The target is an SCP2 sterol-binding domain-containing protein from Streptomyces.

Target sequence: MALAETMKALQNKFNPSAAVGQDVTLGFDVLDEQAGGGKDYCLVIKDGSCDLREGRPPKPTCRFTMGSGLLEQIVAGRTDVAKEYKRNNVQARGDLAMLVKFGEFFPA

Starting nanobody, numbered sequentially along the chain: QVQLQESGGGLVQAGGSLRLSCAKSGRFRFIRHMGWFRQAPGKEREFVAAIDKKDGSTNYADSVKGRFTILRDKGMNTAYLQMNSLEPEDTAVYYCAAGPRRFTSPEYVLFWGQGTQVTVSS

This is the structural model for those sequences.
């Protein structure tokens, strides 16, 4: 699955009810292990909406760093971002409460 | 997760040499690059050198090309910066940097060391 399709699939899982009163930006630094590069996306979550954008936001609420294959597994519901953070497969910078909030925003 | 610990800093006369070391510990399986930045008083942290674990390729700031050499051990658990022909302008705190993406600016660095002072006297 192309990375853009994976990010769109994540956006489509968004639960608007979990985001009442929320104003957060989640950054995604998604790695291509083979090419040694990566691509940045973000999800802007405000008052029940979730907007998907390309790019590296300068001051996200939290930025997650992970391989694209793991992102696919998270979107498929086979694992979650908090679990993979504890396993050292995801790095998170910023407000670490977003590790828990992620599952509320994007239920399996 | 990952910790970086620098050593080898100190005071040296202009024209002299120093070798910095950076030991990486902890786990994050996507560390492909290690390198060095430096920060002189009143200045922004600037790129010095980086090395790619996979292909061994190196990248240097123009101001240090030909004088500094970045090296690594097998497996890239330790990176080194050999600094020759040192000038007073090389005086700075030197920071080890590591991360999964190639970096020439601080925003792509995932892990930082605490820094080691290098002072070059005239």
């Amino acid at each position: 699955m192309a990375l853009a399709e994976t990010m769109k699939a994540l956006q489509n899982k968004f639960n608007p009810s979990a985001a009442v009163g929320q104003d957060v930006t989640l950054g995604f630094d998604v790695l291509d292990e083979q090419a040694g590069g990566g691509k940045d996306y973000c999800l802007v979550i405000k008052d029940g909406s979730c907007d998907l954008r390309e790019g590296r936001p300068p001051k996200p609420t939290c930025r997650f760093t992970m391989g694209s294959g793991l992102l696919e597994q998270i979107v498929a519901g086979r694992t979650d971002v908090a679990k993979e953070y504890k396993r050292n497969n995801v790095q998170a910078r910023g407000d670490l409460a977003m590790l828990v909030k992620f599952g509320e925003f994007f239920p399996a | 997760q990952v910790q970086l610990q620098e050593s080898g800093g100190g005071l040296v006369q202009a024209g002299g040499s120093l070798r910095l070391s950076c030991a990486k510990s902890g786990r994050f399986r996507f560390i492909r690059h290690m390198g060095w930045f430096r920060q002189a008083p009143g200045k922004e942290r600037e790129f010095v050198a980086a090395i790619d674990k996979k292909d061994g390729s190196t990248n240097y700031a123009d101001s240090v090309k030909g004088r500094f050499t970045i090296l690594r051990d097998k497996g890239m658990n330790t990176a080194y910066l050999q600094m020759n022909s040192l000038e007073p302008e090389d005086t700075a705190v030197y920071y080890c940097a590591a991360g999964p993406r190639r970096f020439t600016s601080p925003e792509y660095v995932l892990f930082w060391g605490q820094g080691t002072q290098v002072t070059v006297s005239s």

All structures and changes in binding described here are computational predictions, and none has been confirmed by measurement.

With Arg101Gln/Phe111Ile in place, the binder is predicted to underperform its parent, the starting design. Both positions lie in CDR3, where Arg101 forms salt bridges with the target's Asp29 and Asp40, and Phe111 rests against the target's Gln91. Glutamine lacks the charge for those bridges, and isoleucine offers no flat ring. The variant cannot be placed reliably on the target, so the two effects remain unresolved.

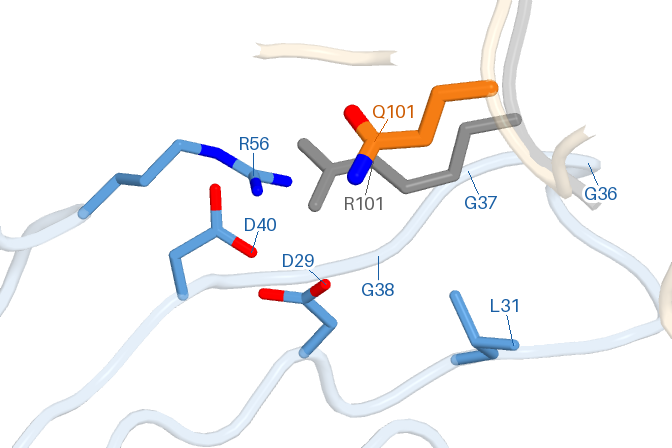
Arg101Gln near the target's Asp29, Asp40 and Arg56, with the old side chain in gray, the new one in orange and target residues in blue. Each close-up shows one of several predicted models, with close polar atoms joined by dashes; a bond that most other predictions lack is treated as absent in the text.

The likely effect of Arg27Gly/Arg29Ala/Pro100Leu is that binding gets much weaker. In the parent, CDR1 residues Arg27 and Arg29 respectively graze the target's Asn88 and pair with its Glu33, while Pro100 of CDR3 lies against its Leu31. Shortening both arginines and enlarging residue 100 could disturb both loops, but no dependable pose emerges to show how.

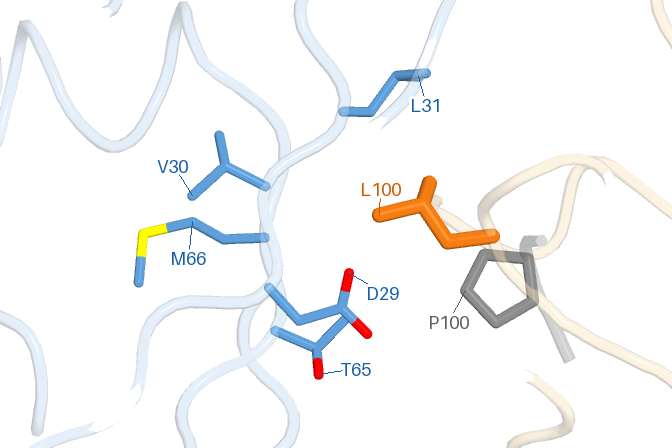
Pro100Leu beside the target's Asp29, Leu31 and Thr65.

When Phe30Tyr/Ser57Arg is introduced, modelled binding rises. The ring at CDR1 position 30 still packs against the target's Leu31, Glu33 and Gly67, but now also reaches Met66 and hydrogen-bonds to Glu33, as its added hydroxyl would allow. Nearby, the binder's Arg27 and Arg29 settle against the target's Asn88 and Asn89. Residue 57, in CDR2, has no stable contact before or after, making tyrosine the likelier contributor, although it is not tested alone. This variant becomes the parent.

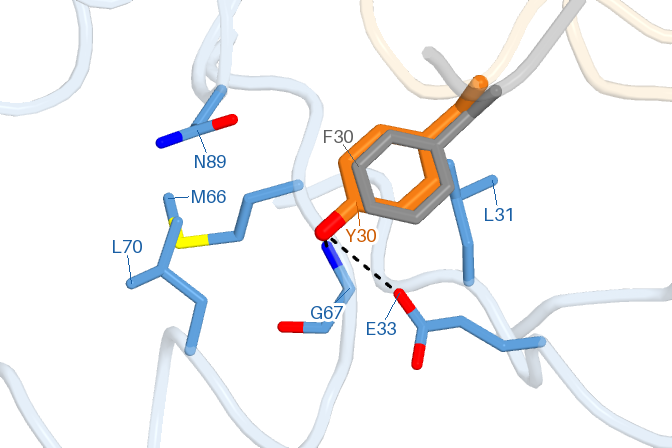
Phe30Tyr among the target's Leu31, Glu33, Met66 and Gly67.

With Arg29Met/Tyr30Phe/Lys54Leu in place, predicted binding falls sharply. Met29 moves onto the target's Leu31 and Met66, giving up the Glu33 salt bridge, the backbone hydrogen bond to Asn88 and the packing on Asn89. The restored Phe30 only brushes Glu33, and CDR2 residue 54 loses a marginal contact with the target's Gln34. Since phenylalanine packs well in the starting design, its displacement here suggests a wider rearrangement of CDR1.

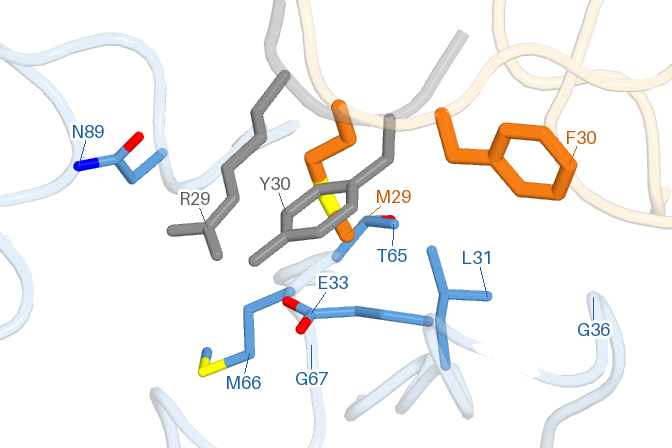
Tyr30Phe and Arg29Met near the target's Leu31, Glu33, Met66 and Asn89.

With Arg27Tyr/Leu110Glu, computed binding holds steady. Tyr27 lies against the target's Asn88 much as arginine does. In CDR3, Glu110 exchanges leucine's packing on the target's Thr65 for a hydrogen bond, keeps the Gln91 contact and the backbone bond to Arg93, and adds salt bridges with Arg63 and Arg93. These gains may be offset by its proximity to the target's acidic Asp29 and by lost hydrogen bonds from the binder's Gln1 and Tyr30. The parent is retained.

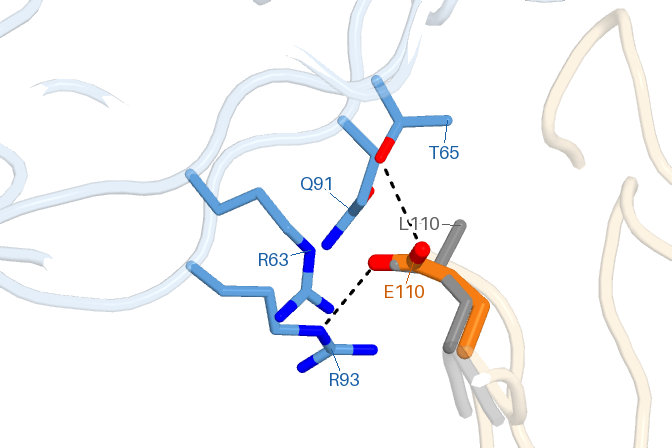
Leu110Glu beside the target's Arg63, Thr65, Gln91 and Arg93.

The Tyr30Lys/Arg32Glu/Phe111Tyr variant is predicted to be a far worse binder than the parent, and its pose is uncertain. Lysine removes the ring that covers the target's Leu31, Met66 and Gly67, a plausible cost. However, the charge reversal at CDR1 position 32, which skims the target's Ala35 and Gly36, or the hydroxyl added to Phe111, which contacts its Gln91 and Arg93, could also contribute.

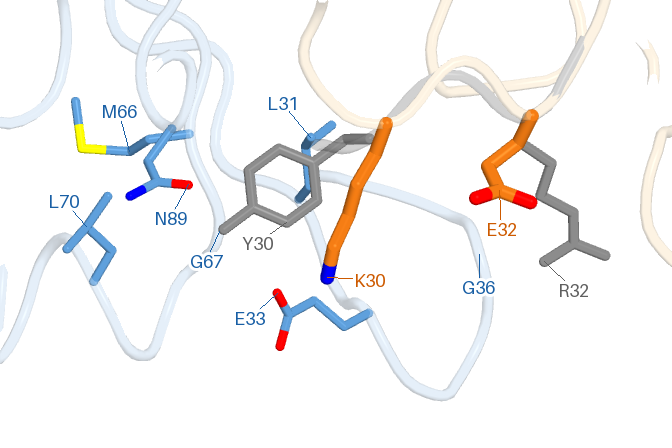
Tyr30Lys and Arg32Glu, laid onto the parent's pose, near the target's Leu31, Glu33 and Gly36.

With Phe28Trp/Arg29Asn in place, the modelled binder appears to underperform the parent. Phe28 of CDR1 sits against the target's Thr65, Asn88, Val90 and Gln91; the larger tryptophan keeps Thr65 and Gln91 but trades the other two for Leu31. Asn29 makes no lasting contact. Together, the substitutions seem to loosen CDR1's hold on the target's Asn88–Val90 loop.

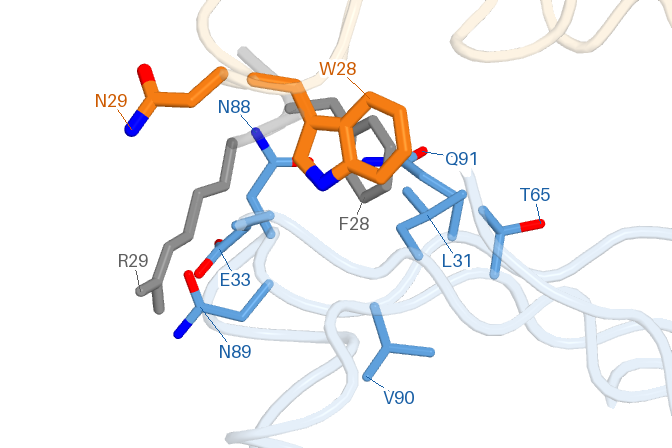
Phe28Trp and Arg29Asn near the target's Leu31, Thr65 and Asn88 to Gln91.

The expected effect of Pro100Ser/Pro106Glu is that binding gets stronger. Ser100 touches the target's Leu31 just as proline does, and residue 106 has no persistent contact in either form, so direct contacts do not explain the gain. Removing two prolines may let CDR3 adjust: the binder's Glu107 gains a salt bridge with the target's Arg56, although Leu110 slips off Gln91. Both substitutions pass into the new parent.

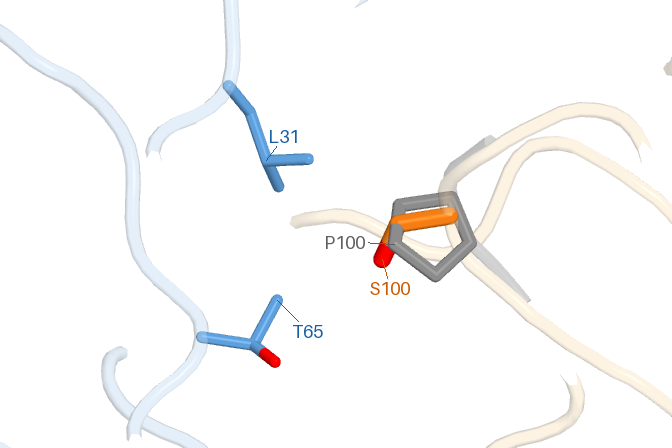
Pro100Ser beside the target's Leu31 and Thr65.

On introducing Phe28Ile/Leu110Gly/Phe111Leu, binding drops steeply in the model, and no credible pose is found. All three hydrophobic side chains shrink. In the parent, Phe28 covers the target's Thr65 and Asn89 to Gln91, Phe111 meets Gln91 and Arg93, and the backbone of Leu110 bonds to Arg93. Losing two rings and making that backbone more flexible probably leaves this patch poorly covered.

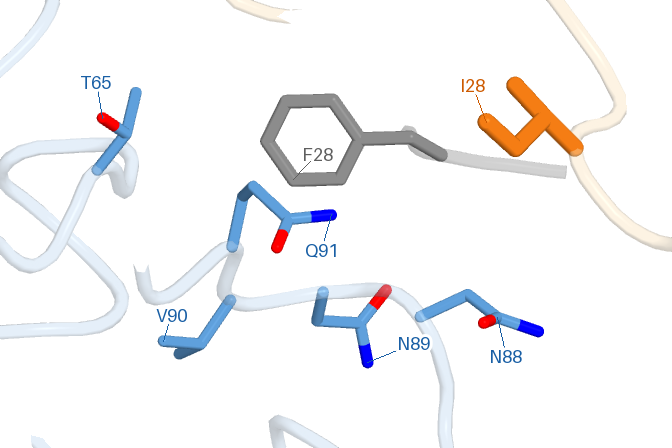
Phe28Ile, laid onto the parent's pose, beside the target's Thr65, Asn89, Val90 and Gln91.

With Arg29Ile/His33Tyr/Phe103Tyr in place, predicted binding rises. Ile29 gives up the salt bridge with the target's Glu33 yet preserves the backbone bond to Asn88 and the packing on Asn89, so that bridge appears dispensable. Residues 33 in CDR1 and 103 in CDR3 have no stable target contact before or after. The binder's framework residue Gln1 gains contacts with the target's Tyr85, and Leu110 a backbone bond to Gln91, while the Glu107 salt bridge disappears. No single substitution can be credited, and all three are carried forward.

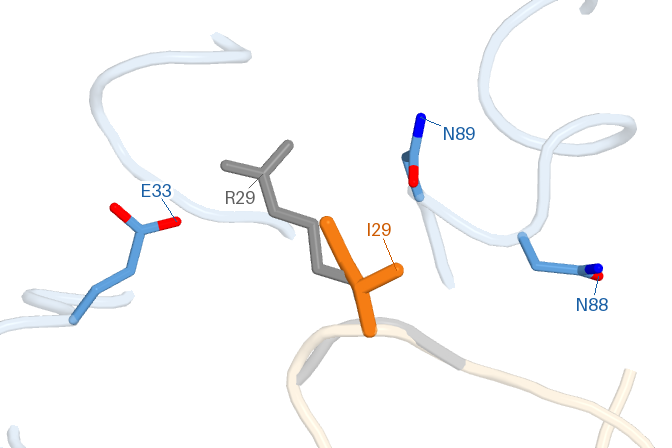
Arg29Ile near the target's Glu33, Asn88 and Asn89.

With Arg101Lys/Tyr108Asp, computed binding weakens greatly. Lysine keeps the salt bridges to the target's Asp29 and Asp40 but loses arginine's packing on Gly37 and Gly38 and its hydrogen bond to the Gly38 backbone. Also in CDR3, Asp108 pairs with the target's Arg56, replacing a tyrosine that packs on that residue and hydrogen-bonds to Asp40. Leu110 loses its bonds to Gln91 and Arg93 as well. Charge pairing alone seems unable to keep the loop seated.

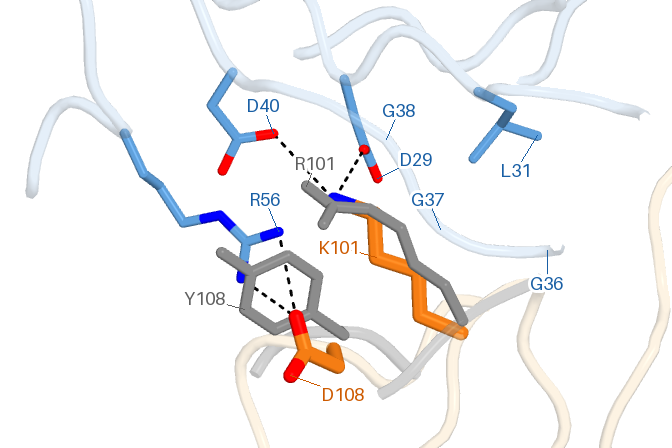
Arg101Lys and Tyr108Asp near the target's Asp29, Gly38, Asp40 and Arg56.

The Arg27Glu/Ile29Gly/Arg101Ser variant is expected to bind far less well than the parent. Glu27 still meets the target's Asn88, and Gly29 keeps its backbone bond there but no longer packs on Asn89. The greatest contact loss is at Ser101, which is short, uncharged and only grazes the target's Asp32 and Gly36. The binder's Arg102 picks up Asp40, apparently without making good the loss.

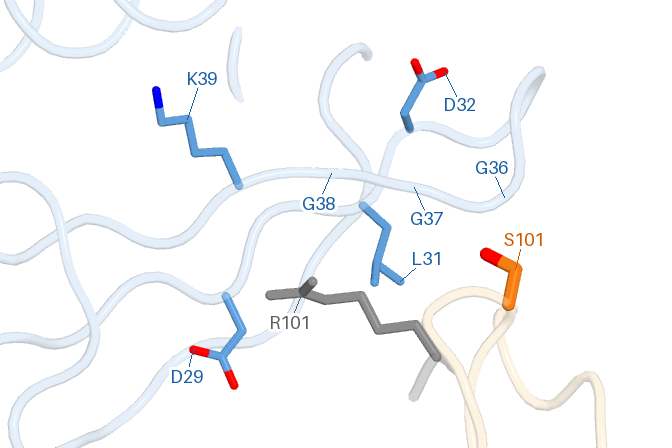
Arg101Ser near the target's Asp29, Leu31, Asp32 and Gly36.

With Ser100Leu/Glu107Pro in place, the binder is predicted to fall far short of the parent, with no well-defined pose. Leucine may be too bulky where Ser100 meets the target's Leu31, consistent with the earlier Pro100Leu variant. Proline, which is rigid and lacks an amide hydrogen, could also disrupt the backbone bond between CDR3 residue 107 and the target's Arg56.

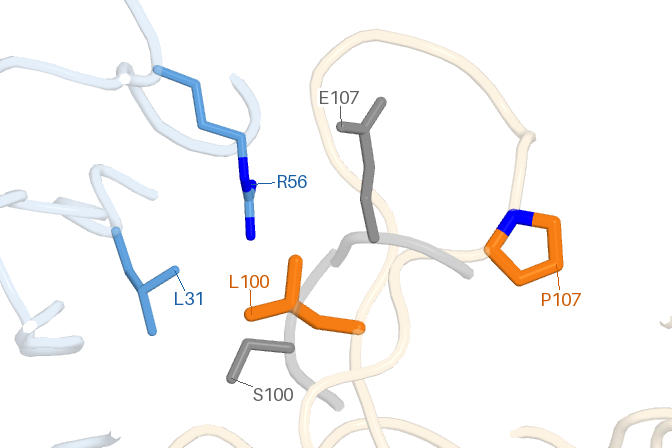
Ser100Leu and Glu107Pro beside the target's Leu31 and Arg56.

The likely effect of Arg27Ile/Tyr30Glu/Leu110Pro is that binding gets far weaker. The pose is unreliable, so the explanation rests on the parent's contacts. Glutamate would put a negative charge where Tyr30 bonds to the target's acidic Glu33, and proline could break Leu110's backbone bonding to Gln91 and Arg93. Isoleucine also alters residue 27's contact with the target's Asn88.

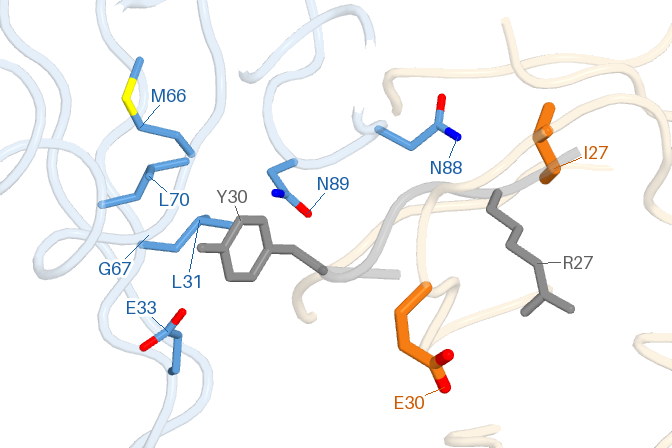
Tyr30Glu and Arg27Ile, laid onto the parent's pose, near the target's Leu31, Glu33 and Asn88.

When Ser100Asp/Arg101Lys is introduced, modelled binding drops markedly. Asp100 leaves the target's Leu31 and lies near its Asp29, where the like charges should repel. Lys101 shifts to Gly36 and Gly37 and forms neither salt bridge. Although the binder's Arg102 takes over both aspartates, Ile29 loses the target's Asn88 and Asn89, suggesting that the disturbance spreads to CDR1.

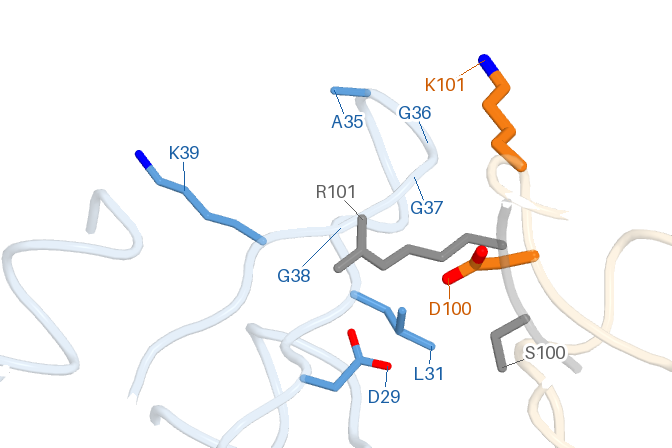
Arg101Lys and Ser100Asp near the target's Asp29, Leu31, Gly36 and Gly37.

With Tyr30Leu/Arg101Lys in place, predicted binding falls substantially. Leu30 retains packing on the target's Leu31, Glu33 and Met66 but loses Gly67 and the hydrogen bond to Glu33. Lys101 bridges both aspartates yet misses Gly37 and Gly38, and the binder's Tyr108 releases Asp40. Both substitutions keep part of the original chemistry, but the flat ring and guanidinium group seem to provide a closer fit.

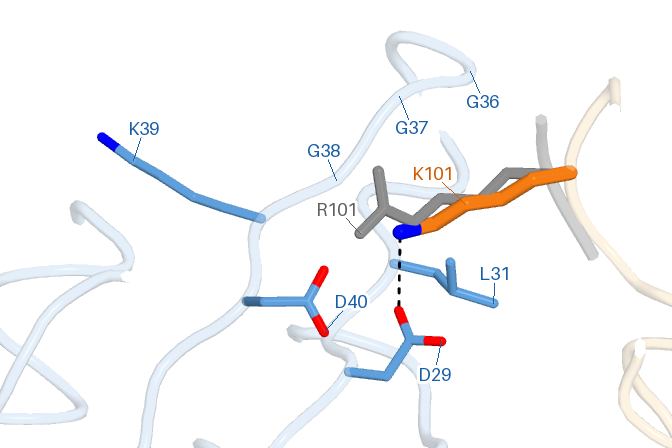
Arg101Lys near the target's Asp29, Gly37, Gly38 and Asp40.

With Arg32His/Tyr108Ser, computed binding weakens severely, and the binder has no convincing placement. Arg32 only skims the target's Gly36 in the parent, whereas Tyr108 links its Asp40 and Arg56. Serine has a hydroxyl but lacks tyrosine's reach and packing surface, making it the more plausible cause.

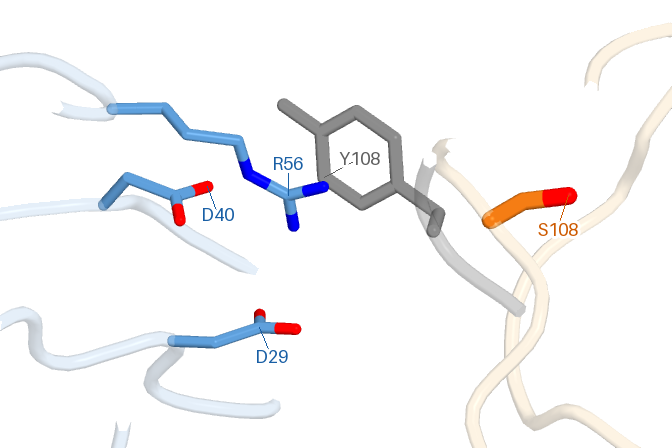
Tyr108Ser near the target's Asp29, Asp40 and Arg56.

The Arg101Trp/Leu110Ala variant is predicted to be a much worse binder than the parent. Tryptophan is flat but cannot form salt bridges with the target's Asp29 and Asp40, and alanine offers little surface to Thr65 and Gln91. Without a trustworthy pose, their separate costs are unknown.

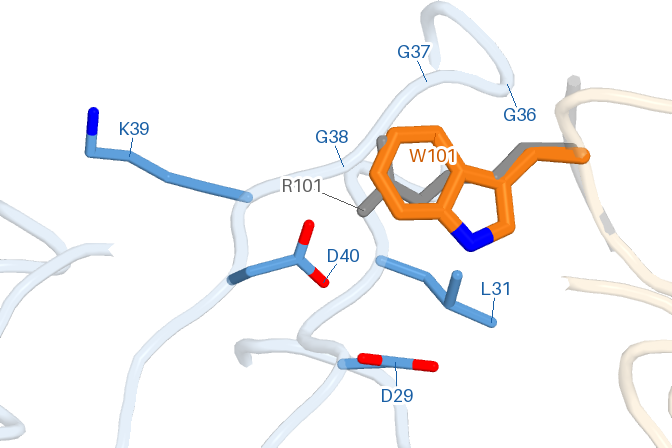
Arg101Trp near the target's Asp29, Leu31, Gly38 and Asp40.

The best design is therefore the parent established by Arg29Ile/His33Tyr/Phe103Tyr, which also carries Phe30Tyr/Ser57Arg and Pro100Ser/Pro106Glu. Its interface is modelled with confidence, and it is predicted to bind far better than the starting nanobody.

Final sequence: QVQLQESGGGLVQAGGSLRLSCAKSGRFIYIRYMGWFRQAPGKEREFVAAIDKKDGRTNYADSVKGRFTILRDKGMNTAYLQMNSLEPEDTAVYYCAAGSRRYTSEEYVLFWGQGTQVTVSS

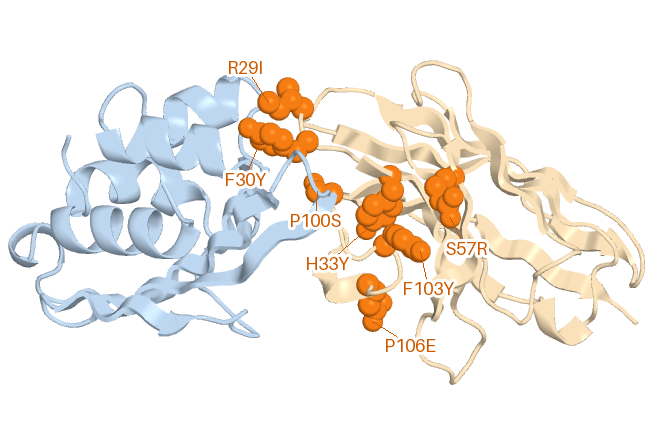
The final complex, with the target in pale blue, the binder in pale orange and side chains that differ from the start as orange spheres.

Although substitutions are only ever compared in combination, the predictions favor a consistent interface built from CDR1 and CDR3. In CDR1, they favor phenylalanine at 28 against the target's Thr65 and Asn89 to Gln91, and tyrosine at 30 to cover Leu31, Met66 and Gly67 while bonding to Glu33. Position 29 needs no charge, and isoleucine there maintains contact with the target's Asn88 and Asn89. In CDR3, they favor a small, neutral residue at 100, arginine at 101 to engage the target's Asp29, Asp40 and Gly38 together, and tyrosine at 108 across Asp40 and Arg56. Position 110 accommodates leucine or glutamate with its backbone bonded to the target's Arg93, and Phe111 rests on Gln91. The predictions disfavor acidic residues at binder positions 30 and 100, leucine at 100, proline at 107 or 110, trimming the aromatic side chains that face the target, and any tested replacement of Arg101, even lysine.